Designing a minibinder against a head-tail connector protein

The surface that the binder covers consists of an exposed strand edge, the loops around it, and a short helical stretch near the target's C-terminus. The target is a head-tail connector protein from Pseudomonadota, possibly a single domain of it, and the binder is an 89-residue miniprotein.

Target sequence: MKASLTVPPANEPLTLSEARLHLRVDLDDDNALIEALIVAAREQAEFLTGQRLITQTWEIELVAGERMGLEGLLPIQSITSTSPYTLDGHWPPTLISIEAATITLVCGFGDIETVPKSIRQWMLLRIGTLYEHRESLSIATGITALPHSVADGLLDPWRVPRL

Starting binder sequence: GSLDASGIDPKLFEGLSDEEIVEKTKEIAKKYLDEIRKAGLGAHYFRINANGNYYPVQVNADGTVEIYKQRLSSYSSKPKKLFEGKLDQ

A model of the two together, with the target as the first chain:
Amino acid sequence: MKASLTVPPANEPLTLSEARLHLRVDLDDDNALIEALIVAAREQAEFLTGQRLITQTWEIELVAGERMGLEGLLPIQSITSTSPYTLDGHWPPTLISIEAATITLVCGFGDIETVPKSIRQWMLLRIGTLYEHRESLSIATGITALPHSVADGLLDPWRVPRL
Amino acid sequence: GSLDASGIDPKLFEGLSDEEIVEKTKEIAKKYLDEIRKAGLGAHYFRINANGNYYPVQVNADGTVEIYKQRLSSYSSKPKKLFEGKLDQ
Repeated sequence: MKASLTVPPANEPLTLSEARLHLRVDLDDDNALIEALIVAAREQAEFLTGQRLITQTWEIELVAGERMGLEGLLPIQSITSTSPYTLDGHWPPTLISIEAATITLVCGFGDIETVPKSIRQWMLLRIGTLYEHRESLSIATGITALPHSVADGLLDPWRVPRL
Repeated sequence: GSLDASGIDPKLFEGLSDEEIVEKTKEIAKKYLDEIRKAGLGAHYFRINANGNYYPVQVNADGTVEIYKQRLSSYSSKPKKLFEGKLDQ
């Protein structure tokens, strides 16, 4: 199975201005860092929920009888396939291609306005934590080493079950 | 393209019952069926956003359509099947 992102998200779920306002930052010195923190928070939210936040298009090539789990590519907006497929009766579903297929899959909640507000709030809180510990991030092994906040419950309604 | 669902206005379904949404969706799906057959495609899946719900729809080149319901406020729930049948009978 080969999968590639063919139309990337048009934007991040938060703007630099929104993040700066939340962080109460007046100077531009940290703009590049804050932009990186927005990306990190988005990637973590996507990992924790199993969902893509902003509309994006994937192209997937399957051989006959191949199975592809759709966790990590939800919510599904559309699927177009060159050949018949089935979705199994489970959630998150598995796509099963009967014949070799090229699949065009559009996923994500939509544009920035459609991203659930609790996910956006979680991202702001996460950026706040990461920014507060920014000196450790320049020395430490990675930003995922910082503890997650008690606000992780903001993601719970949007988590797709994992195996 | 003509197969994407971006042109389906949620206001077309405002105030409709699930049964009315299913019937209206079958008419939309007939157009999609024509398009997938013309393009030599096997299936097309899209969703309708109405009344606080998604209504996922799969249209197959053999004329079968499946219509589901899923709450907008939760993607952790399995969609409930509302309809399955042939469009070109």

All structures and binding effects here are computational predictions, not measurements.

At the start, the binder's first strand pairs with the target backbone at Ile79, Ser81 and Thr82, while a binder loop reaches the target's Trp91 and Trp158. Each design is made from, and compared with, the best one so far, called the incumbent. Edits always refer to the binder.

Design 1. Tyr45Glu/Phe46Leu is predicted to destabilize the complex severely. In the binder's first strand, Tyr45 lies against the target's Ile76, Ser78, Ile79 and Leu87, whereas Phe46 only grazes the target. The variant has no reliable bound pose. A carboxylate on this largely hydrophobic patch is a plausible cause, although the edits are not separated.

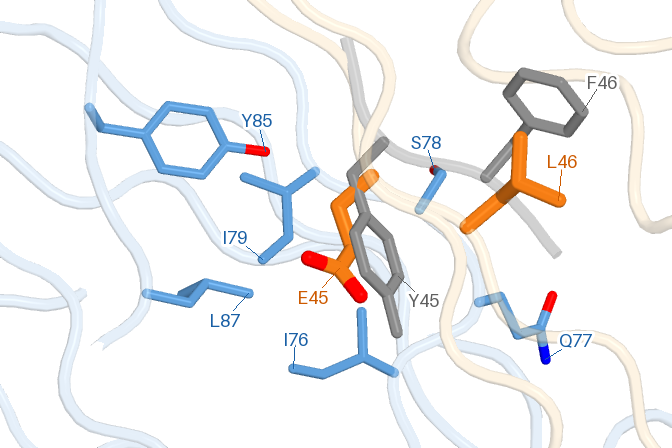
Tyr45Glu/Phe46Leu near the target's Ile76, Ile79 and Leu87, with old side chains in gray, new ones in orange and target residues in blue. Dashes in these pictures mark polar contacts in a single prediction; the discussion ignores those that don't recur across predictions.

Design 2. With Tyr75Pro/Ser77Lys, predicted affinity increases greatly, and this becomes the incumbent. Both edits are in the binder loop. Tyr75 rests on the target's Gln51, Pro75 and Trp158, and the proline replacing it keeps the Trp158 contact. Position 77 only brushes the target's Trp91, before and after. Proline may stiffen the loop while offering a nonpolar ring to the tryptophan, but the credit belongs to the pair.

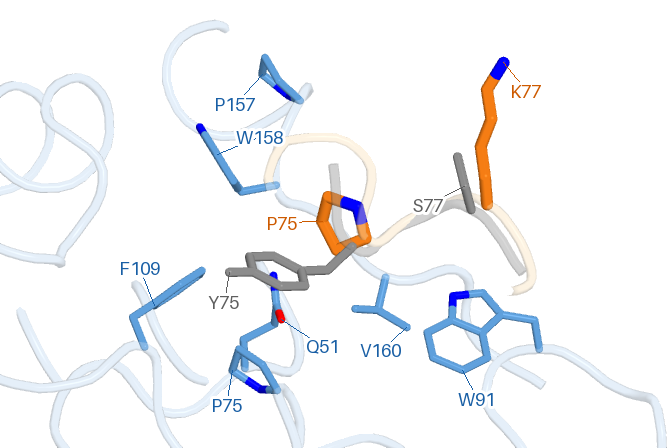
Tyr75Pro/Ser77Lys with the target's Gln51, Pro75, Trp91 and Trp158.

Design 3. Tyr45Lys scores far below the incumbent. The tyrosine covers the target's Ile76, Ser78 and Ile79, while the lysine variant cannot be placed with confidence. This edit stands alone, and together with design 1 it suggests that the patch rejects charge of either sign, since burying a charge costs it its water.

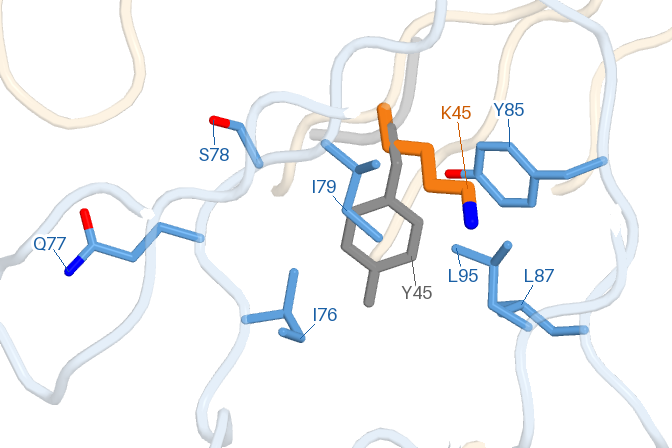
Tyr45Lys, laid onto the incumbent's pose, near the target's Ile76, Ile79 and Leu87.

Design 4. Predicted binding is reduced by Lys78Pro. Lys78, in the binder loop, lies against the target's Trp91 and hydrogen bonds to the backbone of its Gly89. Proline still touches Trp91 but has no donor for that bond, which probably explains the loss.

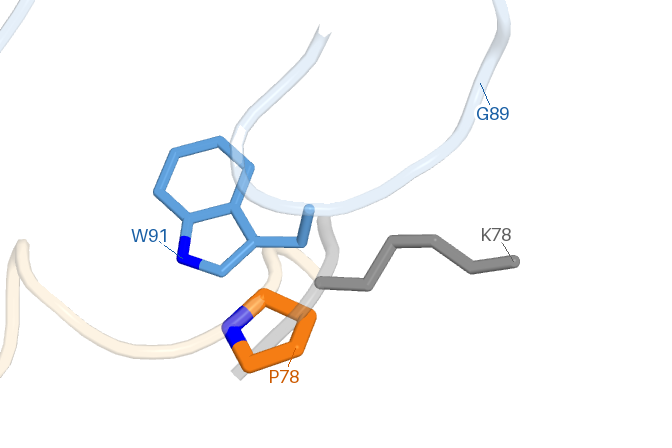
Lys78Pro beside the target's Gly89 and Trp91.

Design 5. Arg47Met is predicted to destabilize the complex strongly. From the first strand, Arg47 hydrogen bonds to the backbone of the target's Ile76 and lies along Ile76 and Gln77. Methionine loses these contacts and makes a main-chain bond with Gln77. Elsewhere, the binder's Tyr45 gains contact with target Leu87, and its Ser76 with target Pro161. These gains apparently cannot replace the guanidinium group, a good partner for exposed carbonyls.

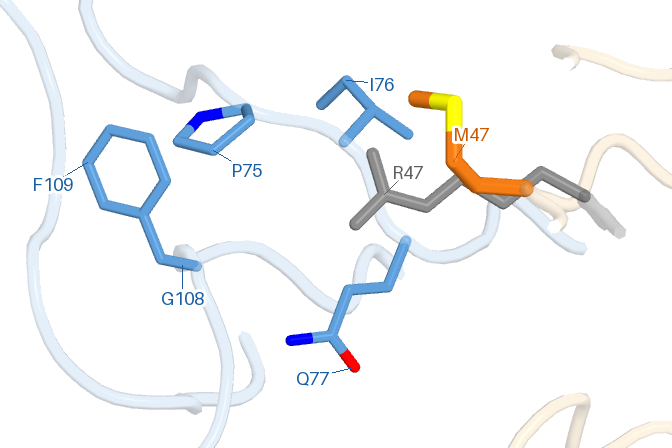
Arg47Met with the target's Ile76, Gln77, Gly108 and Phe109.

Design 6. For Lys78Tyr, predicted affinity decreases sharply. No dependable pose remains in which to follow the lysine's former contacts with the target's Gly89 and Trp91. An aromatic ring might seem a natural neighbor for tryptophan, but it probably cannot mimic a flexible chain ending in an amine.

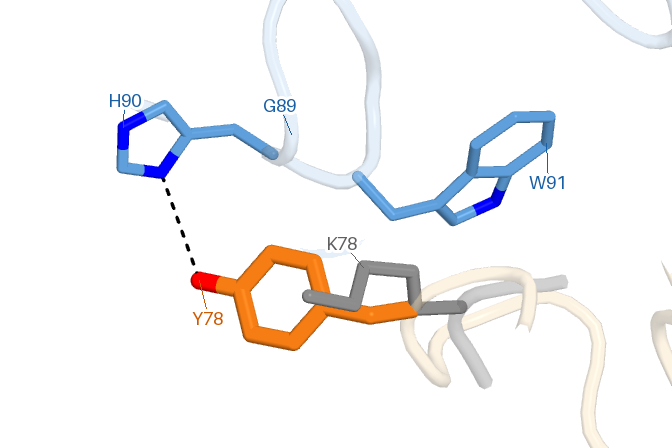
Lys78Tyr near the target's Gly89, His90 and Trp91.

Design 7. Leu41Ile leaves predicted binding essentially unchanged, so the incumbent stays. Just before the first strand, Leu41 touches the target's Thr80 and Thr82. Isoleucine keeps only Thr80, while the binder's Asn60 gains a hydrogen bond to the backbone of target Tyr85. Either aliphatic shape seems adequate here.

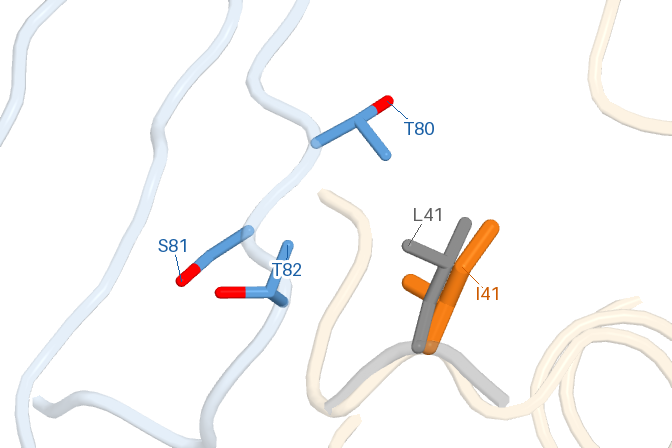
Leu41Ile beside the target's Thr80, Ser81 and Thr82.

Design 8. Leu72Ile is predicted to stabilize the complex and is carried forward. In the binder loop, Leu72 makes no lasting target contact, but isoleucine settles against the target's Trp158. The binder's Arg47 also gains hydrogen bonds to the backbone of target Gly108 and Phe109, and its Tyr54 meets target Pro75. Branching closer to the backbone may position the nonpolar side chain better against the indole ring.

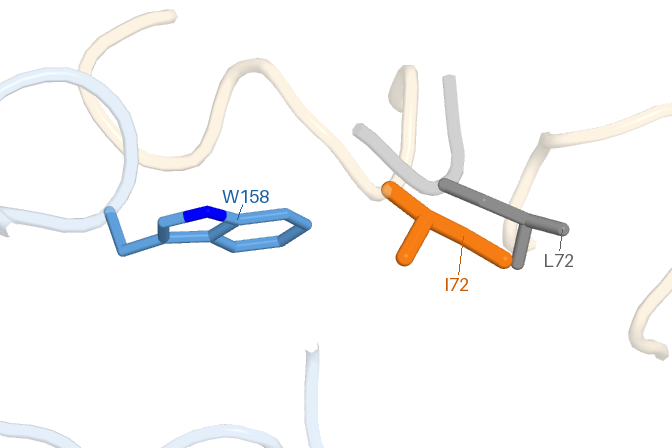
Leu72Ile next to the target's Trp158.

Design 9. Ser73Met/Lys78Tyr scores far below the new incumbent. Of these loop residues, Ser73 touches the target's Trp158, and Lys78 engages its Gly89 and Trp91. The variant yields no trustworthy pose. Because Lys78Tyr alone has a similar effect, this design says little about methionine at 73.

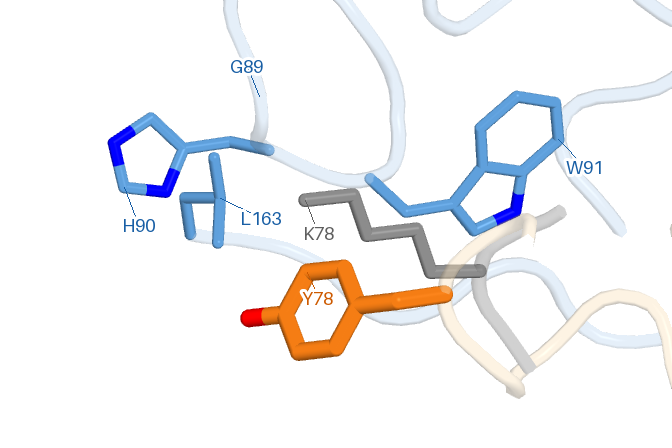
Lys78Tyr with the target's Gly89, His90, Trp91 and Leu163.

Design 10. Predicted binding is greatly reduced with Ser76Phe/Lys78Val. The binder's Ser76 sits against the target's Pro161, and Lys78 holds its Gly89 and Trp91, but the new contacts are unknown because the placement is uncertain. Valine cannot supply the lysine's side-chain hydrogen bond, and phenylalanine may crowd the loop. Either or both could be responsible.

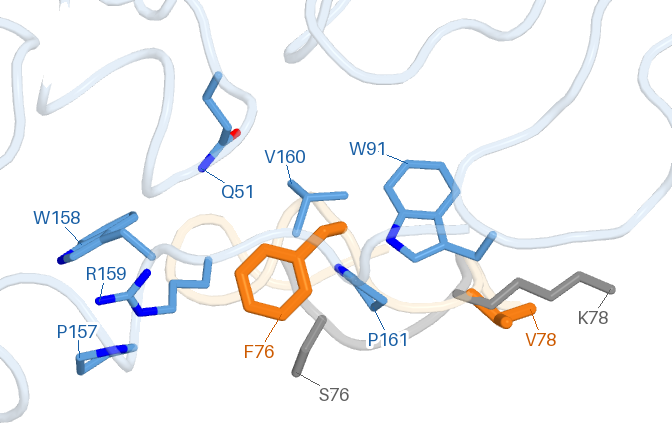
Ser76Phe/Lys78Val, laid onto the incumbent's pose, near the target's Trp91, Arg159 and Pro161.

Design 11. With Leu3Ile/Tyr45Met, predicted affinity increases, and the pair enters the incumbent. Position 3 only skims the target's Thr80 in either form. Met45 gives up the tyrosine's contact with target Ser78 but keeps Ile76, Ile79 and the main-chain pairing with Ile79. The binder's Gln58 gains a hydrogen bond to the backbone of target Tyr85, while Arg47 loses its bonds to target Gly108 and Phe109. A flexible, uncharged side chain plausibly suits the isoleucines, though its effect is not isolated from that of Leu3Ile.

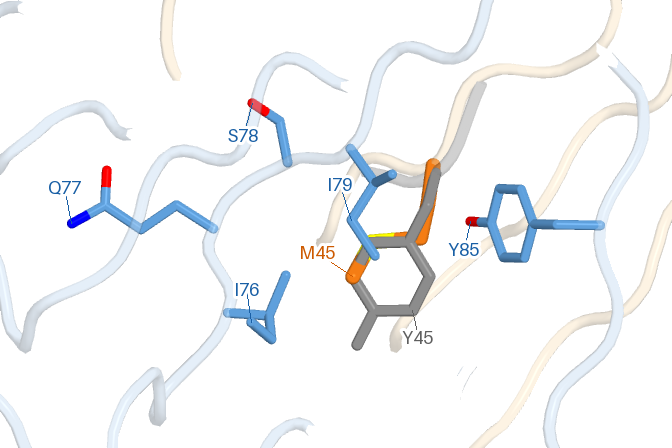
Tyr45Met with the target's Ile76, Ser78, Ile79 and Tyr85.

Design 12. Lys77Ile scores about level with the incumbent and is not kept. Both side chains make only glancing contact with the target's Trp91. Unlike its neighbor at 78, this loop position appears not to need a lysine.

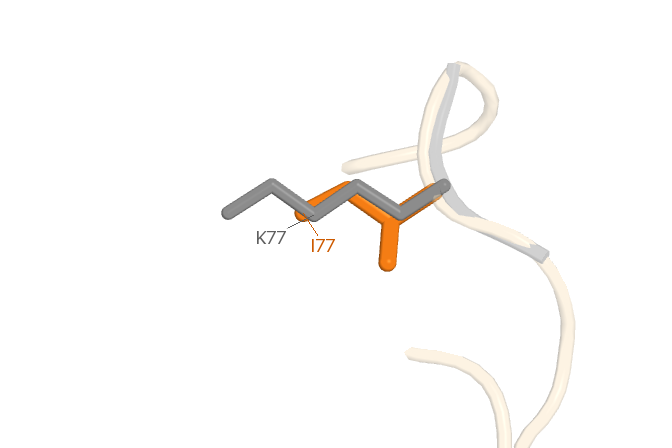
Lys77Ile, with no target residue close enough to be drawn.

Design 13. His44Asn/Ser73Gly is predicted to destabilize the complex. In the first strand, asparagine preserves the histidine's hydrogen bonds to the target's Thr80 and Ile79 backbone. In the loop, glycine only grazes target Pro157 and Trp158, where serine rests on Trp158. The binder's Leu41 gains contact with target Thr80. Looser packing and a more mobile loop could explain the loss, but an effect of Asn44 cannot be excluded.

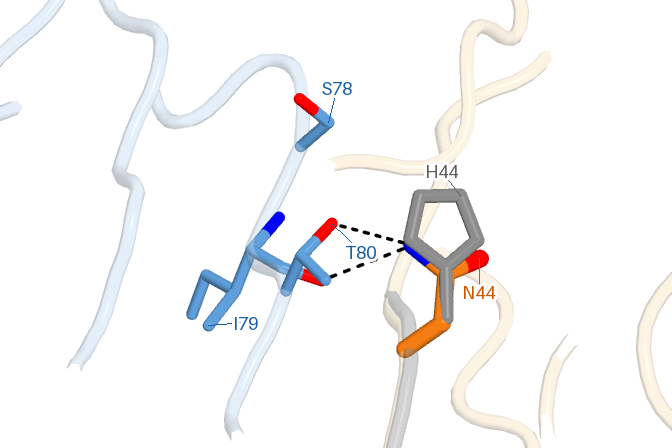
His44Asn beside the target's Ser78, Ile79 and Thr80.

Design 14. Predicted binding is about the same with Ala39Gln/Ser76His, and the incumbent stands. Position 39, in the binder's helix, has no persistent target contact either way. Histidine touches the target's Pro161 just as serine does. There seems to be room for a ring at 76, so bulk there need not be the cause of the result in design 10.

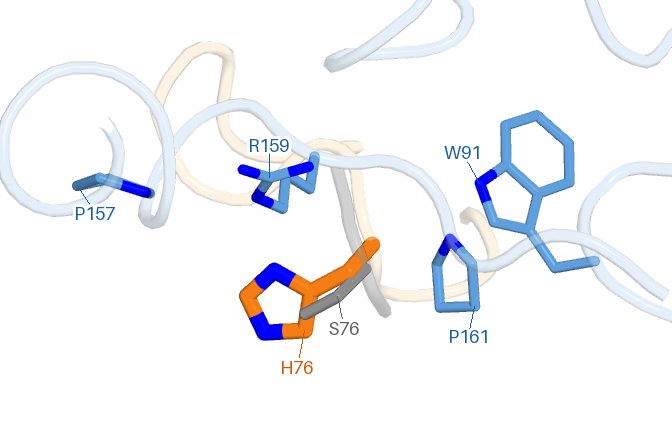
Ser76His with the target's Trp91, Pro157, Arg159 and Pro161.

Design 15. Gly42Ser scores below the incumbent. At the start of the first strand, Gly42 pairs main chain to main chain with the target's Ser81 and Thr82. Serine keeps the Ser81 pairing, bonds to the Thr82 backbone through its side chain instead, and touches target Ser83 and Pro84. The binder's Leu41 reaches target Thr80, but Gln58 loses its bond to the backbone of target Tyr85. Despite the added contacts, even a small side chain seems to disturb the close approach that glycine allows.

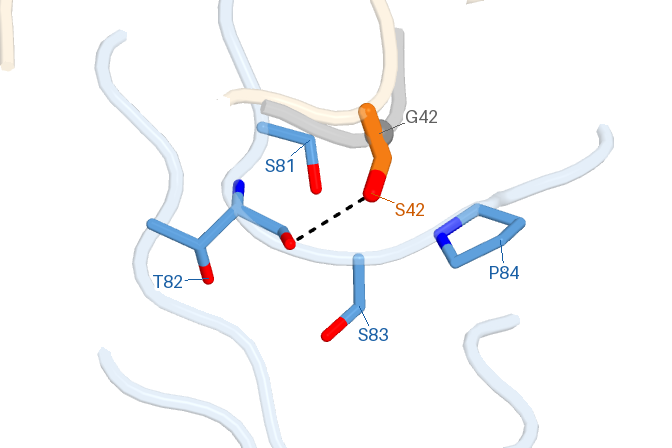
Gly42Ser against the target's Ser81, Thr82, Ser83 and Pro84.

Design 16. For Leu41Glu/Pro75Lys, predicted affinity decreases steeply. In the incumbent, Leu41 touches the target's Thr82. The binder's Pro75 nestles against target Gln51, Pro157 and Trp158, and its backbone hydrogen bonds to target Trp91. No credible pose emerges for the variant. Both edits put a charge where a nonpolar side chain makes contact, and the blame cannot be divided.

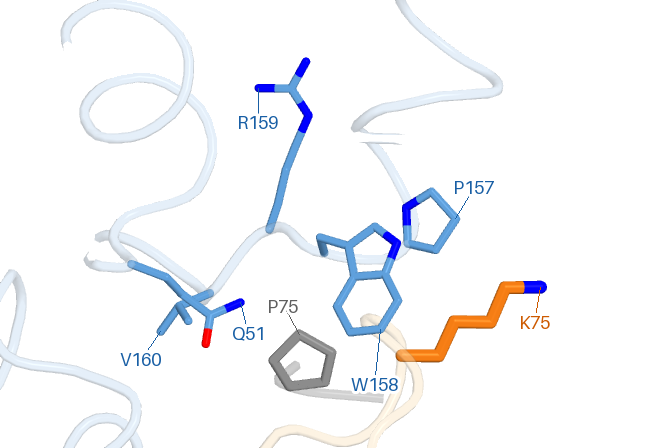
Pro75Lys, laid onto the incumbent's pose, near the target's Gln51, Pro157 and Trp158.

Design 17. Ala43Val/Phe46Tyr reduces predicted binding. In the first strand, valine keeps the alanine's main-chain pairing with target Ser81 and its contact with Tyr85, and also presses on Ser81. Position 46 remains marginal to the interface. The binder's Arg47 gains a bond to the backbone of target Phe109, but His44 and Gln58 lose theirs to the backbones of target Ile79 and Tyr85. The larger valine may nudge the strand out of place, though the edits are not tested separately.

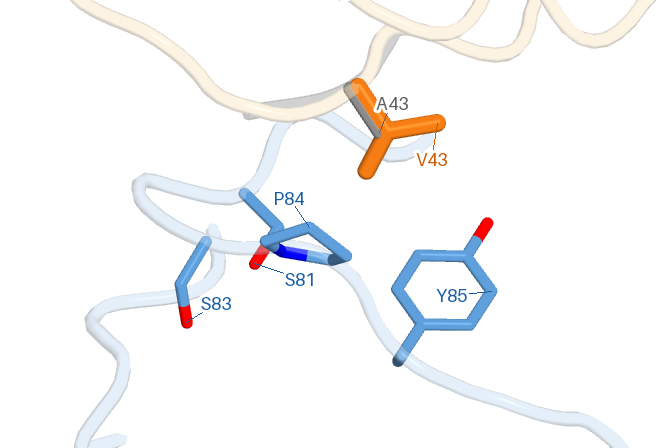
Ala43Val with the target's Ser81, Ser83, Pro84 and Tyr85.

The best design overall is design 11, which carries Leu3Ile/Tyr45Met/Leu72Ile/Tyr75Pro/Ser77Lys. It scores far above the starting binder, and its interface is predicted with confidence.

Final binder sequence: GSIDASGIDPKLFEGLSDEEIVEKTKEIAKKYLDEIRKAGLGAHMFRINANGNYYPVQVNADGTVEIYKQRISSPSKKPKKLFEGKLDQ

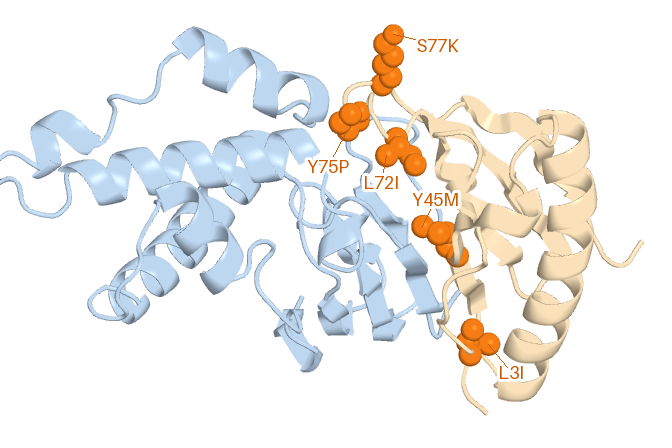
The final complex, with the target in pale blue, the binder in pale orange and side chains that differ from the start as orange spheres.

The predictions favor a binder strand that pairs closely with the target's edge from Ile79 to Thr82. On the binder, this calls for glycine at 42, probably a small residue at 43, and a hydrogen-bonding side chain at 44. Position 45 suits an uncharged, hydrophobic side chain such as methionine against the target's Ile76 and Ile79. Arginine at 47 binds nearby target backbone, and the binder's Gln58 adds hydrogen bonding to target Tyr85.

Around the target's tryptophans, the predictions favor binder Ile72 against Trp158, along with Ser73 and Pro75, although the evidence for the latter two comes from paired edits. Lysine at 78 is preferred over every replacement tried, apparently because it both lies on Trp91 and reaches the Gly89 backbone. Binder positions 39, 41, 76 and 77 tolerate some substitutions without gain. The changes to avoid are a charge at 45, loss of Arg47 or Lys78, added bulk at 42 and possibly 43, and charges placed together at 41 and 75.